# Interface mutations in a minibinder against a DUF4304 domain-containing protein

Target, a DUF4304 domain-containing protein from Bacteroidota: MQMADYLDKFQKTATGLNKHYFDSAGLHFKVGEWLGCAVLKIQKPSWCNKPPEGKPFERSIFFSIWVSAEGIQHNRLYYNIHALKLRELNQYKIQSREFAQAFRNRLGPYAINWPNLSTNYGPLTLMQGWVELDKLEEEVPKLCYSFKPIAIIIDELLTERKKQILSISYF

Starting binder: MSRADNLGFTEEELAELRAALQRVERGELSKEEFDELLRKLQARGGRPPSPVFTVDDFEEWMRVERER

A model of the two together, with the target as the first chain:
């Protein structure tokens, strides 16, 4: 199966998702090819480094599911959440290690919904895991729907950081 | 054998990436060539290559590591 076939599968799957469910949380989808891999991404504008000038699906925070040549060989479809260049995200002055720790402290109740989950890839990869690639059509919708509670964690942490900064400013 | 603190690379892999980054900074290696090395090392180490993690993100990781 060629990479273009995986792109088509991702696009078909994304089109079949409940649009209202994701739109109500401002979550946007993009399917494309990055570094030779078929990728499905989920992000919202408030997670981008330069929100008024930034495009969705750039640094800082985004969810990705991808098919790589290595994944095809091992029957693995990978997913992760990257948190890149957080110090540039709306000038929150976030320390990546502190953010990753706070995220991971809240992840526990949802871990059952994330197959083969690991949080051991450093502070720039909040979580990563995989599902069986040959089950792509059934597993990708589950991952996407499971992401909304995770997106709420991310929003809560950003809100908490913004309140901390504003509090310091009024002293 | 936790590698979470080192972006999941061995020290040997990190040394290769640091040397390659210096070559990028001197114009001796392109950013695209660095990205190919990054994916190659991830695969060599039995780690899933991330297609959305590039040289710019490795530079950020290096800065984060210095602040440990």
């Amino acid at each position: 199966m060629q990479m273009a076939d995986y792109l088509d599968k991702f696009q078909k799957t994304a089109t079949g998702l409940n649009k209202h469910y994701f739109d109500s949380a401002g979550l946007h989808f993009k399917v494309g090819e990055w570094l030779g891999c078929a990728v499905l991404k989920i992000q919202k504008p408030s997670w981008c480094n330069k929100p008024p000038e930034g495009k969705p699906f750039e640094r800082s925070i985004f969810f990705s599911i991808w098919v790589s040549a290595e994944g095809i060989q091992h029957n693995r479809l990978y997913y992760n959440i990257h948190a890149l260049k957080l110090r540039e995200l709306n000038q929150y002055k976030i320390q990546s290690r502190e953010f990753a720790q706070a995220f991971r402290n809240r992840l526990g109740p949802y871990a059952i919904n994330w197959p083969n989950l690991s949080t051991n890839y450093g502070p720039l990869t909040l979580m990563q895991g995989w599902v069986e690639l040959d089950k792509l059509e059934e597993e990708v919708p589950k991952l996407c729907y499971s992401f909304k509670p995770i997106a709420i964690i991310i929003d809560e942490l950003l809100t908490e950081r913004k309140k901390q900064i504003l509090s310091i400013s009024y002293f | 054998m936790s590698r979470a603190d080192n972006l999941g690379f061995t020290e040997e892999e990190l040394a290769e990436l640091r040397a390659a980054l210096q070559r990028v900074e001197r114009g001796e290696l392109s950013k695209e060539e660095f990205d190919e090395l990054l994916r190659k090392l991830q695969a060599r180490g039995g780690r899933p290559p991330s297609p959305v993690f590039t040289v710019d993100d490795f530079e950020e990781w290096m800065r984060v590591e210095r602040e440990r």

All structures and changes in binding described here were predicted by computer, not measured.

## Helical contacts

The first variant carried Asp35→Tyr in the binder's second helix and was predicted to destabilize the complex. Asp35 had only grazed target Leu35. An aromatic ring might suit a leucine neighbour, but the variant could not be placed reliably, so the contacts offered no explanation.

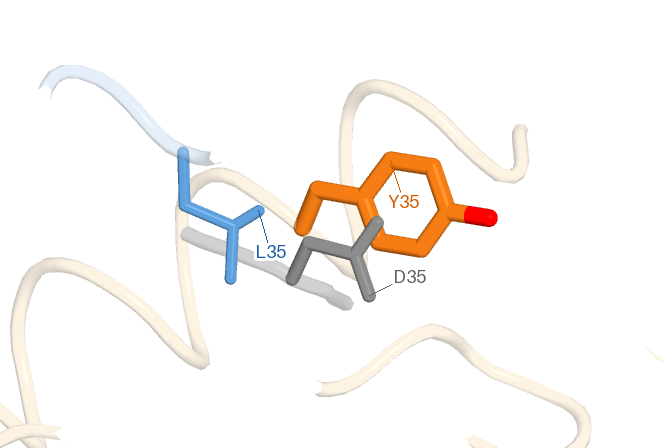
Asp35→Tyr beside target Leu35, with the old side chain in gray, the new one in orange and the target in blue. The close-ups each come from a single predicted structure, whose polar contacts are dashed; some don't hold up in repeat predictions, and the text doesn't count them.

Glu65→Trp and Glu67→Gln, in the third helix, were together also predicted to destabilize the complex. The glutamates had formed salt bridges with target Arg97 and Arg87, respectively. The new arrangement was uncertain, but removing both negative charges plausibly weakened the attraction to these arginines.

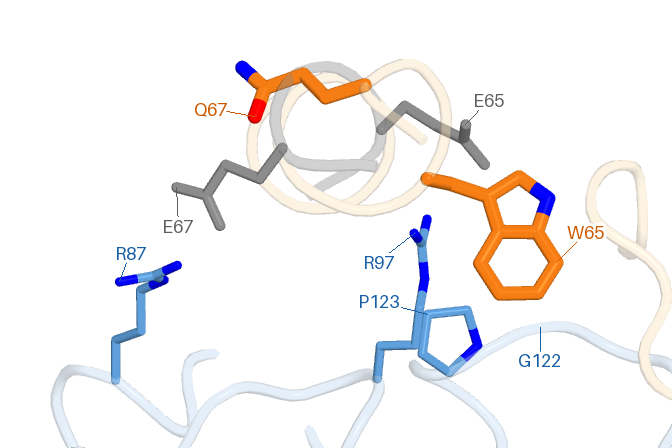
Glu65→Trp and Glu67→Gln with target Arg87, Arg97, Gly122 and Pro123.

Pairing Arg39→Lys in the second helix with Asp56→Glu in the third lowered the predicted stability of the complex. Arg39 had rested against target Leu35, and Asp56 had brushed target Lys85. Both charges were conserved, which suggested that shape or reach mattered, although no dependable model showed how.

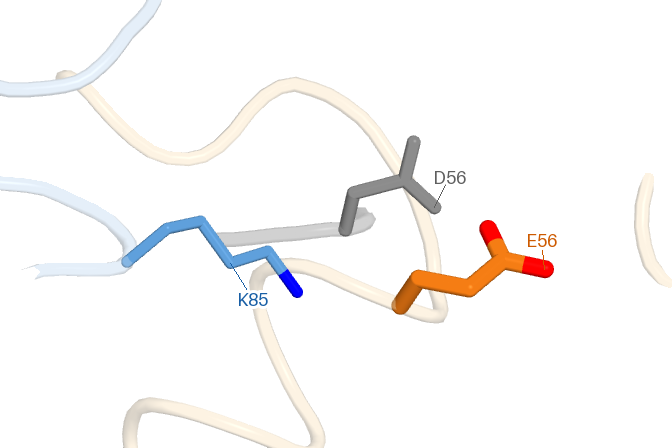
Asp56→Glu beside target Lys85.

## The central loop and its flanks

Pro48→Gly and Val52→Asp, in the loop between the second and third helices, were predicted to stabilize the complex. Pro48 had leaned on target Tyr78, whereas Gly48 made a backbone hydrogen bond to target Gln128. Asp52 kept valine's contacts with target Trp34 and Phe62, and added salt bridges to target Lys41 and Arg59 and a backbone hydrogen bond to the latter. Charge pairing and a more flexible backbone may both have helped. This variant replaced the starting binder as the best design so far.

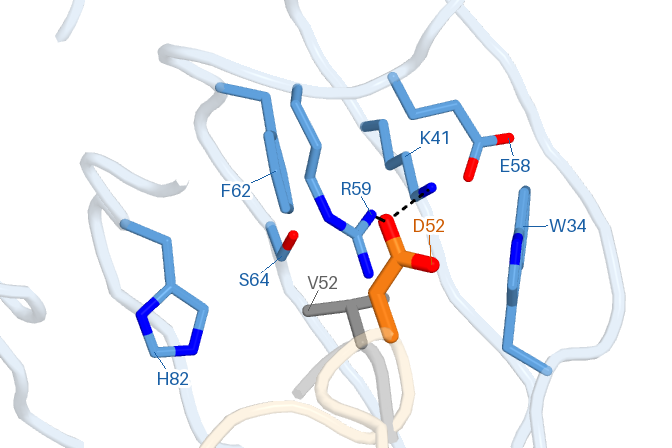
Val52→Asp among target residues including Trp34, Lys41, Arg59 and Phe62.

Adding Ala4→Glu near the N-terminus and Val64→Ala in the third helix was predicted to be destabilizing. Ala4 had touched target Asn120 and formed backbone hydrogen bonds with target Tyr121 and Gly122, a stretch that Glu4 only skimmed. The shorter Ala64 hardly reached target Arg97, against which valine had rested. Either loss could have been responsible.

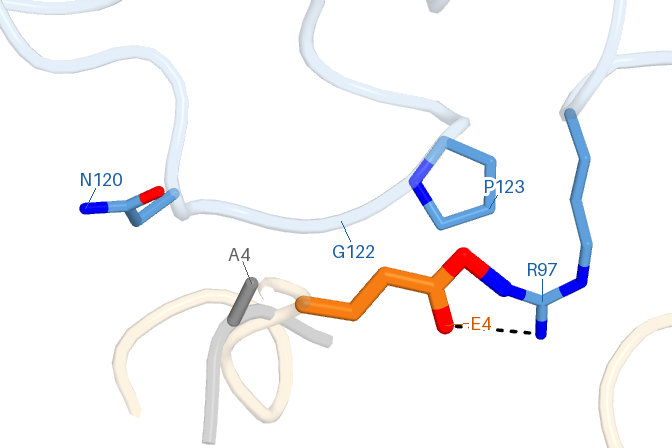
Ala4→Glu with target Arg97, Asn120, Gly122 and Pro123.

The central loop mutation Phe53→Leu was predicted to destabilize the complex severely. Phe53 had lain against target Leu84, and the variant had no well-defined binding position. Leucine is also hydrophobic, so the size or flat face of the ring was probably important.

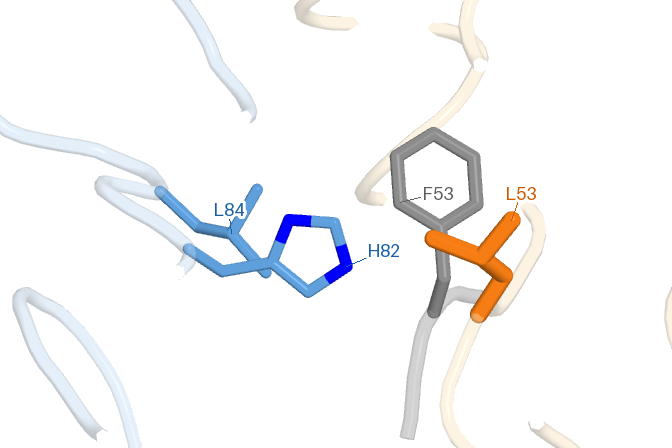
Phe53→Leu, laid onto the earlier design's pose, with target His82 and Leu84.

Pro51→Tyr with Asp52→Val likewise produced a large predicted destabilization. Pro51 had nestled among target Trp34, Cys37, Val39 and Trp66, a nonpolar patch suited to its compact ring. The new geometry was unresolved, but tyrosine may have been too bulky, and valine could not replace aspartate's salt bridges.

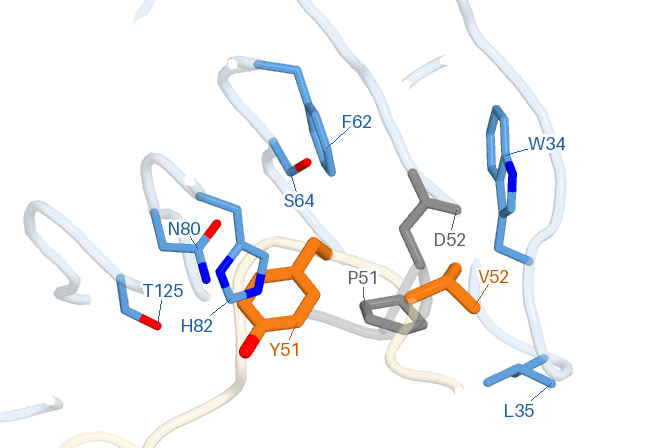
Pro51→Tyr and Asp52→Val, laid onto the earlier design's pose, near target Trp34, Phe62 and His82.

Ser50→Gln combined with Pro51→Tyr was strongly destabilizing in the prediction. Ser50 had contacted target Trp66 and hydrogen-bonded to target His82, while neither replacement could be located with confidence. Two larger side chains may have crowded the loop, and retaining Asp52 was not enough to compensate.

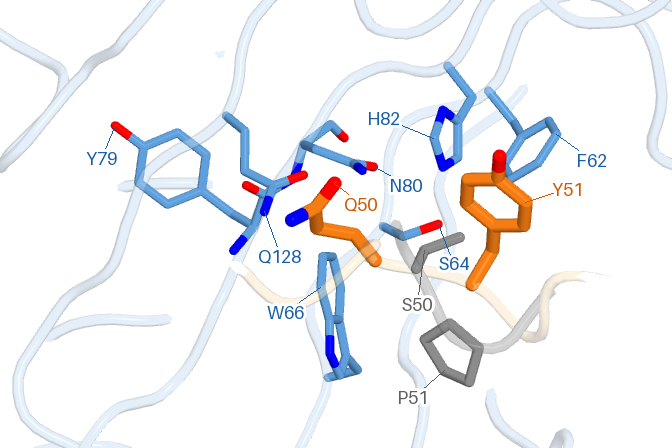
Ser50→Gln and Pro51→Tyr, laid onto the earlier design's pose, near target Phe62, Trp66 and His82.

Arg47→Lys left the predicted stability essentially unchanged. In the central loop, Arg47 had lain against target Tyr121 and hydrogen-bonded to it, with a backbone hydrogen bond to target Gln128. Lysine made only glancing contact with both, so these interactions appeared dispensable here. The best design so far kept arginine.

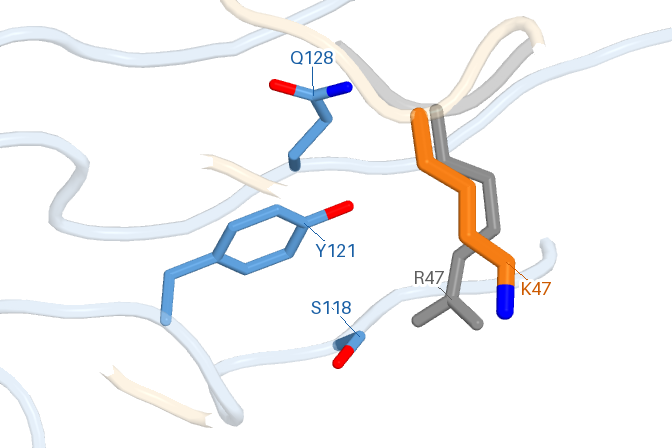
Arg47→Lys with target Ser118, Tyr121 and Gln128.

A variant joining Ala4→Glu to Pro51→Tyr was predicted to destabilize the complex greatly. It altered both the contact near target Asn120 and the proline beside target Trp34 and Trp66, and gave no trustworthy structure. Tyr51 was now common to three large losses, making it the likely cause, although it had not been tested alone.

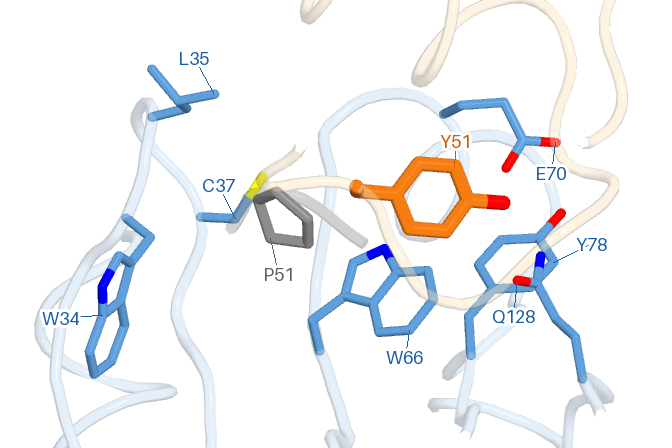
Pro51→Tyr, laid onto the earlier design's pose, near target Trp34, Cys37 and Trp66.

## The third helix and the binder's loops

Trp61→Val, in the third helix, sharply reduced the predicted stability of the complex. Tryptophan had pressed against target Leu124. The variant's placement was uncertain, but a small, branched valine would be expected to cover less nonpolar surface and to suit a helix less well.

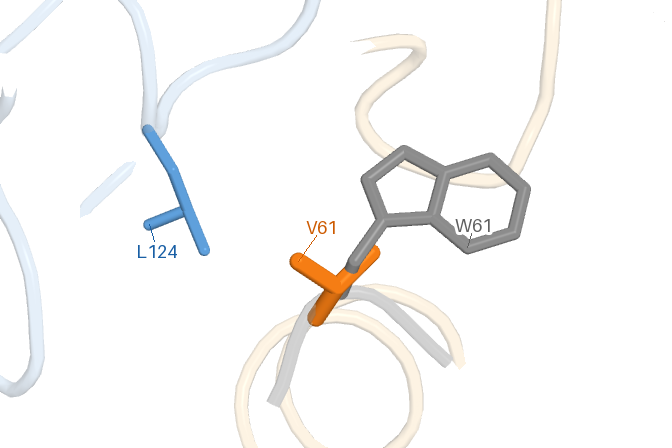
Trp61→Val beside target Leu124.

Ser50→Thr and Glu65→Val were jointly predicted to destabilize the complex. Thr50 touched target Phe62, Ser64 and His82 and kept the backbone hydrogen bond to His82, but lacked serine's other hydrogen bond to it and its contact with target Trp66. Val65 gave up the salt bridge to target Arg97. Losing either polar interaction may have outweighed the added packing.

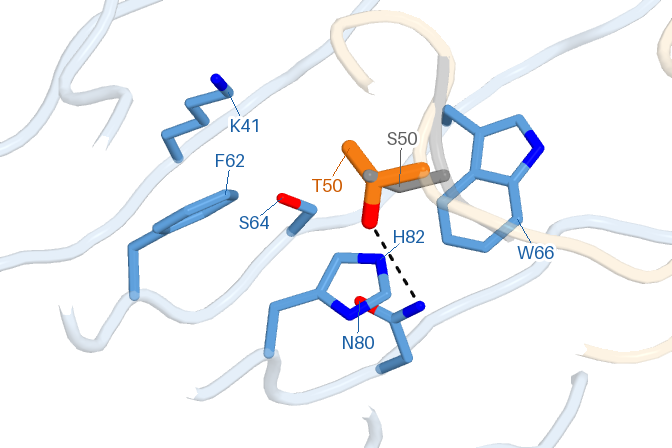
Ser50→Thr among target residues including Phe62, Ser64, Trp66 and His82.

Asp5→Val, near the N-terminus, was predicted neither to stabilize nor to destabilize the complex appreciably, and was not retained. Aspartate's salt bridge to target Arg97 gave way to faint contacts with target Asn120 and Tyr121. The bridge may have been redundant, since binder Glu65 also paired with that arginine.

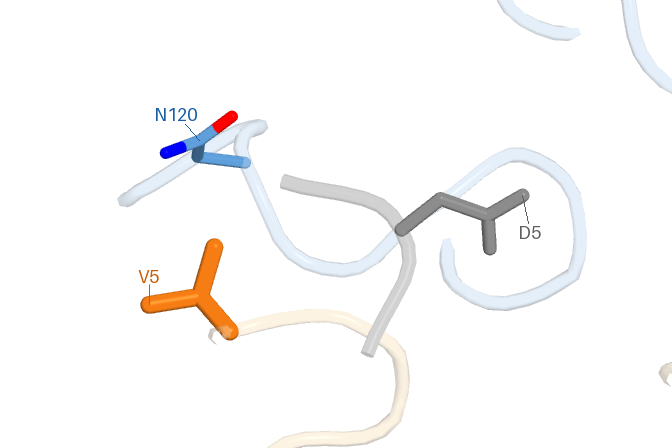
Asp5→Val near target Asn120, with the old binder laid onto the new pose.

Gln22→Glu in the first helix and Pro49→Ala in the central loop brought a predicted stabilization, and both entered the best design so far. Residue 22 had no persistent target contact in either form. Pro49 had only brushed target Trp66, Asn80 and His82, whereas Ala49 made a backbone hydrogen bond to Trp66. Nearby, binder Ala43 met target Glu70, and binder Gly46 gained a backbone hydrogen bond to target Arg76, although binder Ser50 lost some contacts. Removing proline's constraint may have let the loop settle differently, but a contribution from Glu22 could not be excluded.

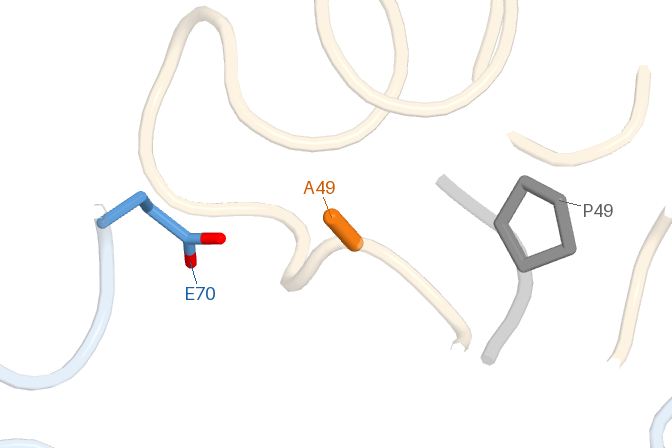
Pro49→Ala near target Glu70, with the old binder laid onto the new pose.

Val64→Ile was predicted to stabilize the complex further and was carried forward. Valine had scarcely reached target Ser96, Arg97 and Pro123, while isoleucine, larger by one carbon, sat against Pro123. This closer nonpolar fit apparently outweighed losses elsewhere, including the salt bridges from binder Asp57 and Glu67 to target Arg59 and Arg87, respectively.

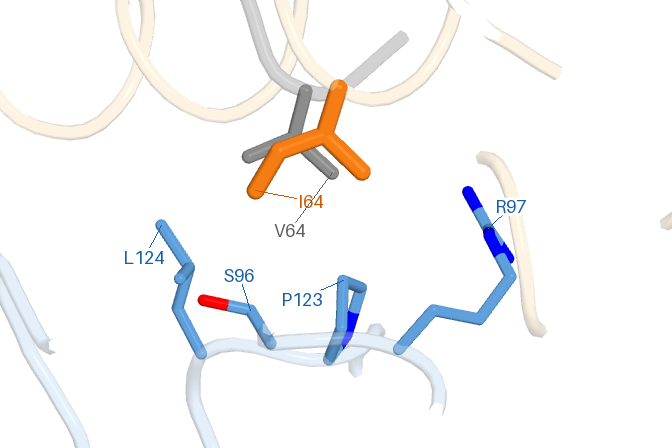
Val64→Ile with target Ser96, Arg97, Pro123 and Leu124.

## The loop against the target's strands

Asp52→Val with Ile64→Leu was predicted to be highly destabilizing. Val52 touched target Trp34, Lys41 and Phe62 but could not form aspartate's salt bridge to Lys41. Leu64 contacted target Ser96, Arg97 and Leu124 in place of Pro123. Both the lost charge pair and the altered side-chain shape were plausible causes.

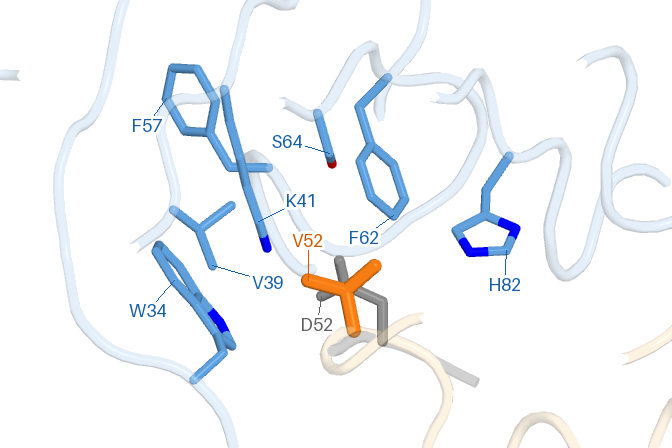
Asp52→Val among target residues including Trp34, Lys41 and Phe62.

With Asp5→Ala and Asp52→Gln, the complex was predicted to be less stable. Ala5 lost the salt bridge to target Arg97, and Gln52 replaced the salt bridge to target Lys41 with a hydrogen bond. Because removing the charge at position 5 had earlier made little difference, position 52 was the likelier cause: a neutral amide seemed an incomplete substitute for a carboxylate.

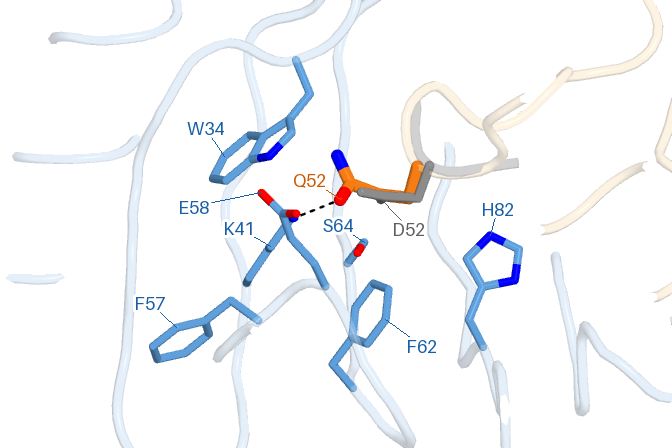
Asp52→Gln among target residues including Trp34, Lys41 and Phe62.

Pro51→Phe alone was predicted to destabilize the complex markedly. The binder shifted, and phenylalanine lay against target Arg59, Phe62, His82 and Leu84, away from proline's site among target Trp34, Cys37, Val39 and Trp66. Together with the tyrosine variants, this suggested that the site could not accommodate a large aromatic ring.

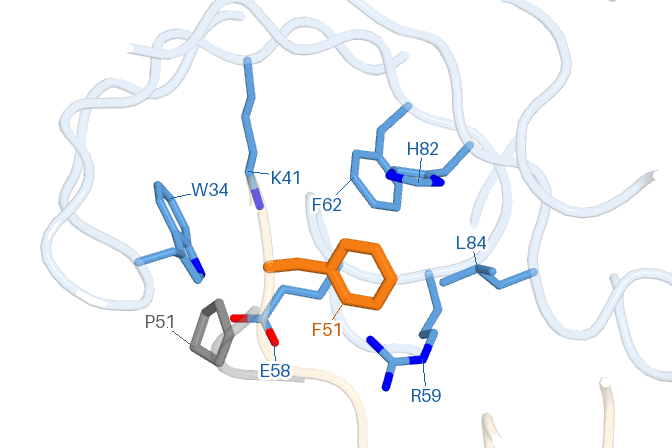
Pro51→Phe near target Arg59, Phe62, His82 and Leu84, with the old binder laid onto the new pose.

Gly48→Pro, which restored the starting residue, caused a large predicted destabilization. Glycine had lightly touched target Trp66, Glu70, Tyr78 and Gln128, and proline made no lasting contact. Binder Gly46 and Arg47 lost their backbone hydrogen bonds to target Arg76 and Gln128, and binder Ala43 left target Glu70. Glycine therefore mattered in this design, probably by permitting a backbone shape that positioned its neighbours.

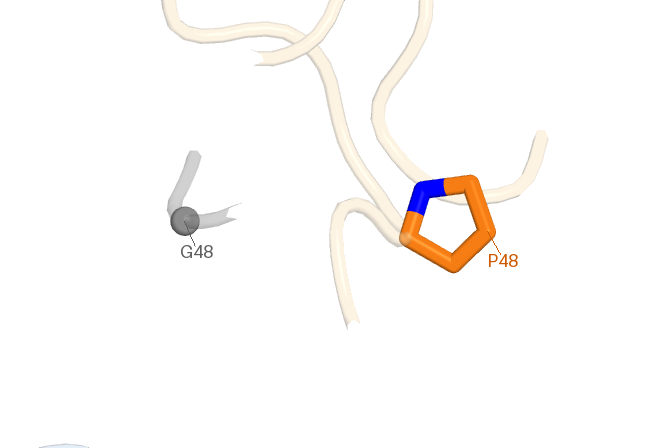
Gly48→Pro, with the old binder laid onto the new pose.

## The whole interface

The best design overall combined Gln22→Glu, Pro48→Gly, Pro49→Ala, Val52→Asp and Val64→Ile. Its interface was modelled with confidence, and its complex was predicted to be far more stable than that of the starting binder.

Its sequence: MSRADNLGFTEEELAELRAALERVERGELSKEEFDELLRKLQARGGRGASPDFTVDDFEEWMRIERER

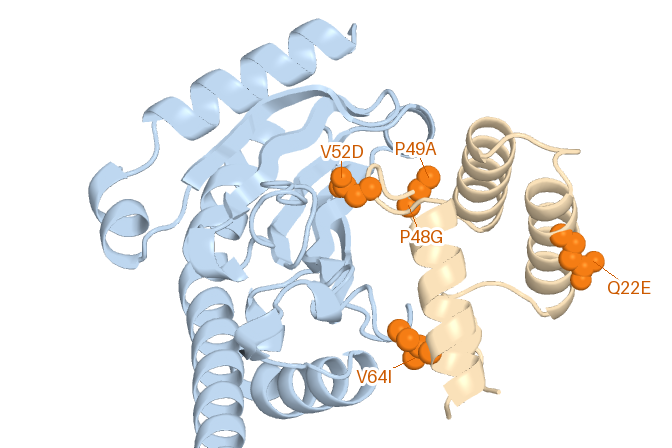
The final complex, with the target in pale blue, the binder in pale orange and the side chains that differ from the start as orange spheres.

The predictions favored a central loop fitted closely to the target's strands. This meant flexible glycine at binder position 48, compact proline at 51 against target Trp34 and Trp66, and aromatic phenylalanine at 53 near target His82 and Leu124. Paired mutations also pointed, less directly, to alanine at 49, a small hydrogen-bonding serine at 50 and a negative charge at 52 facing target Lys41.

In the third helix, the predictions favored broad tryptophan at 61 and isoleucine at 64 against the nonpolar target loop containing Pro123 and Leu124. Glutamate at 65, opposite target Arg97, also seemed worth keeping, although it was never changed alone. Binder positions 5 and 47 tolerated valine and lysine, respectively. The changes to avoid, by these predictions, were proline at 48, large aromatic rings at 51, neutral residues at 52 and smaller hydrophobic side chains at 53 or 61.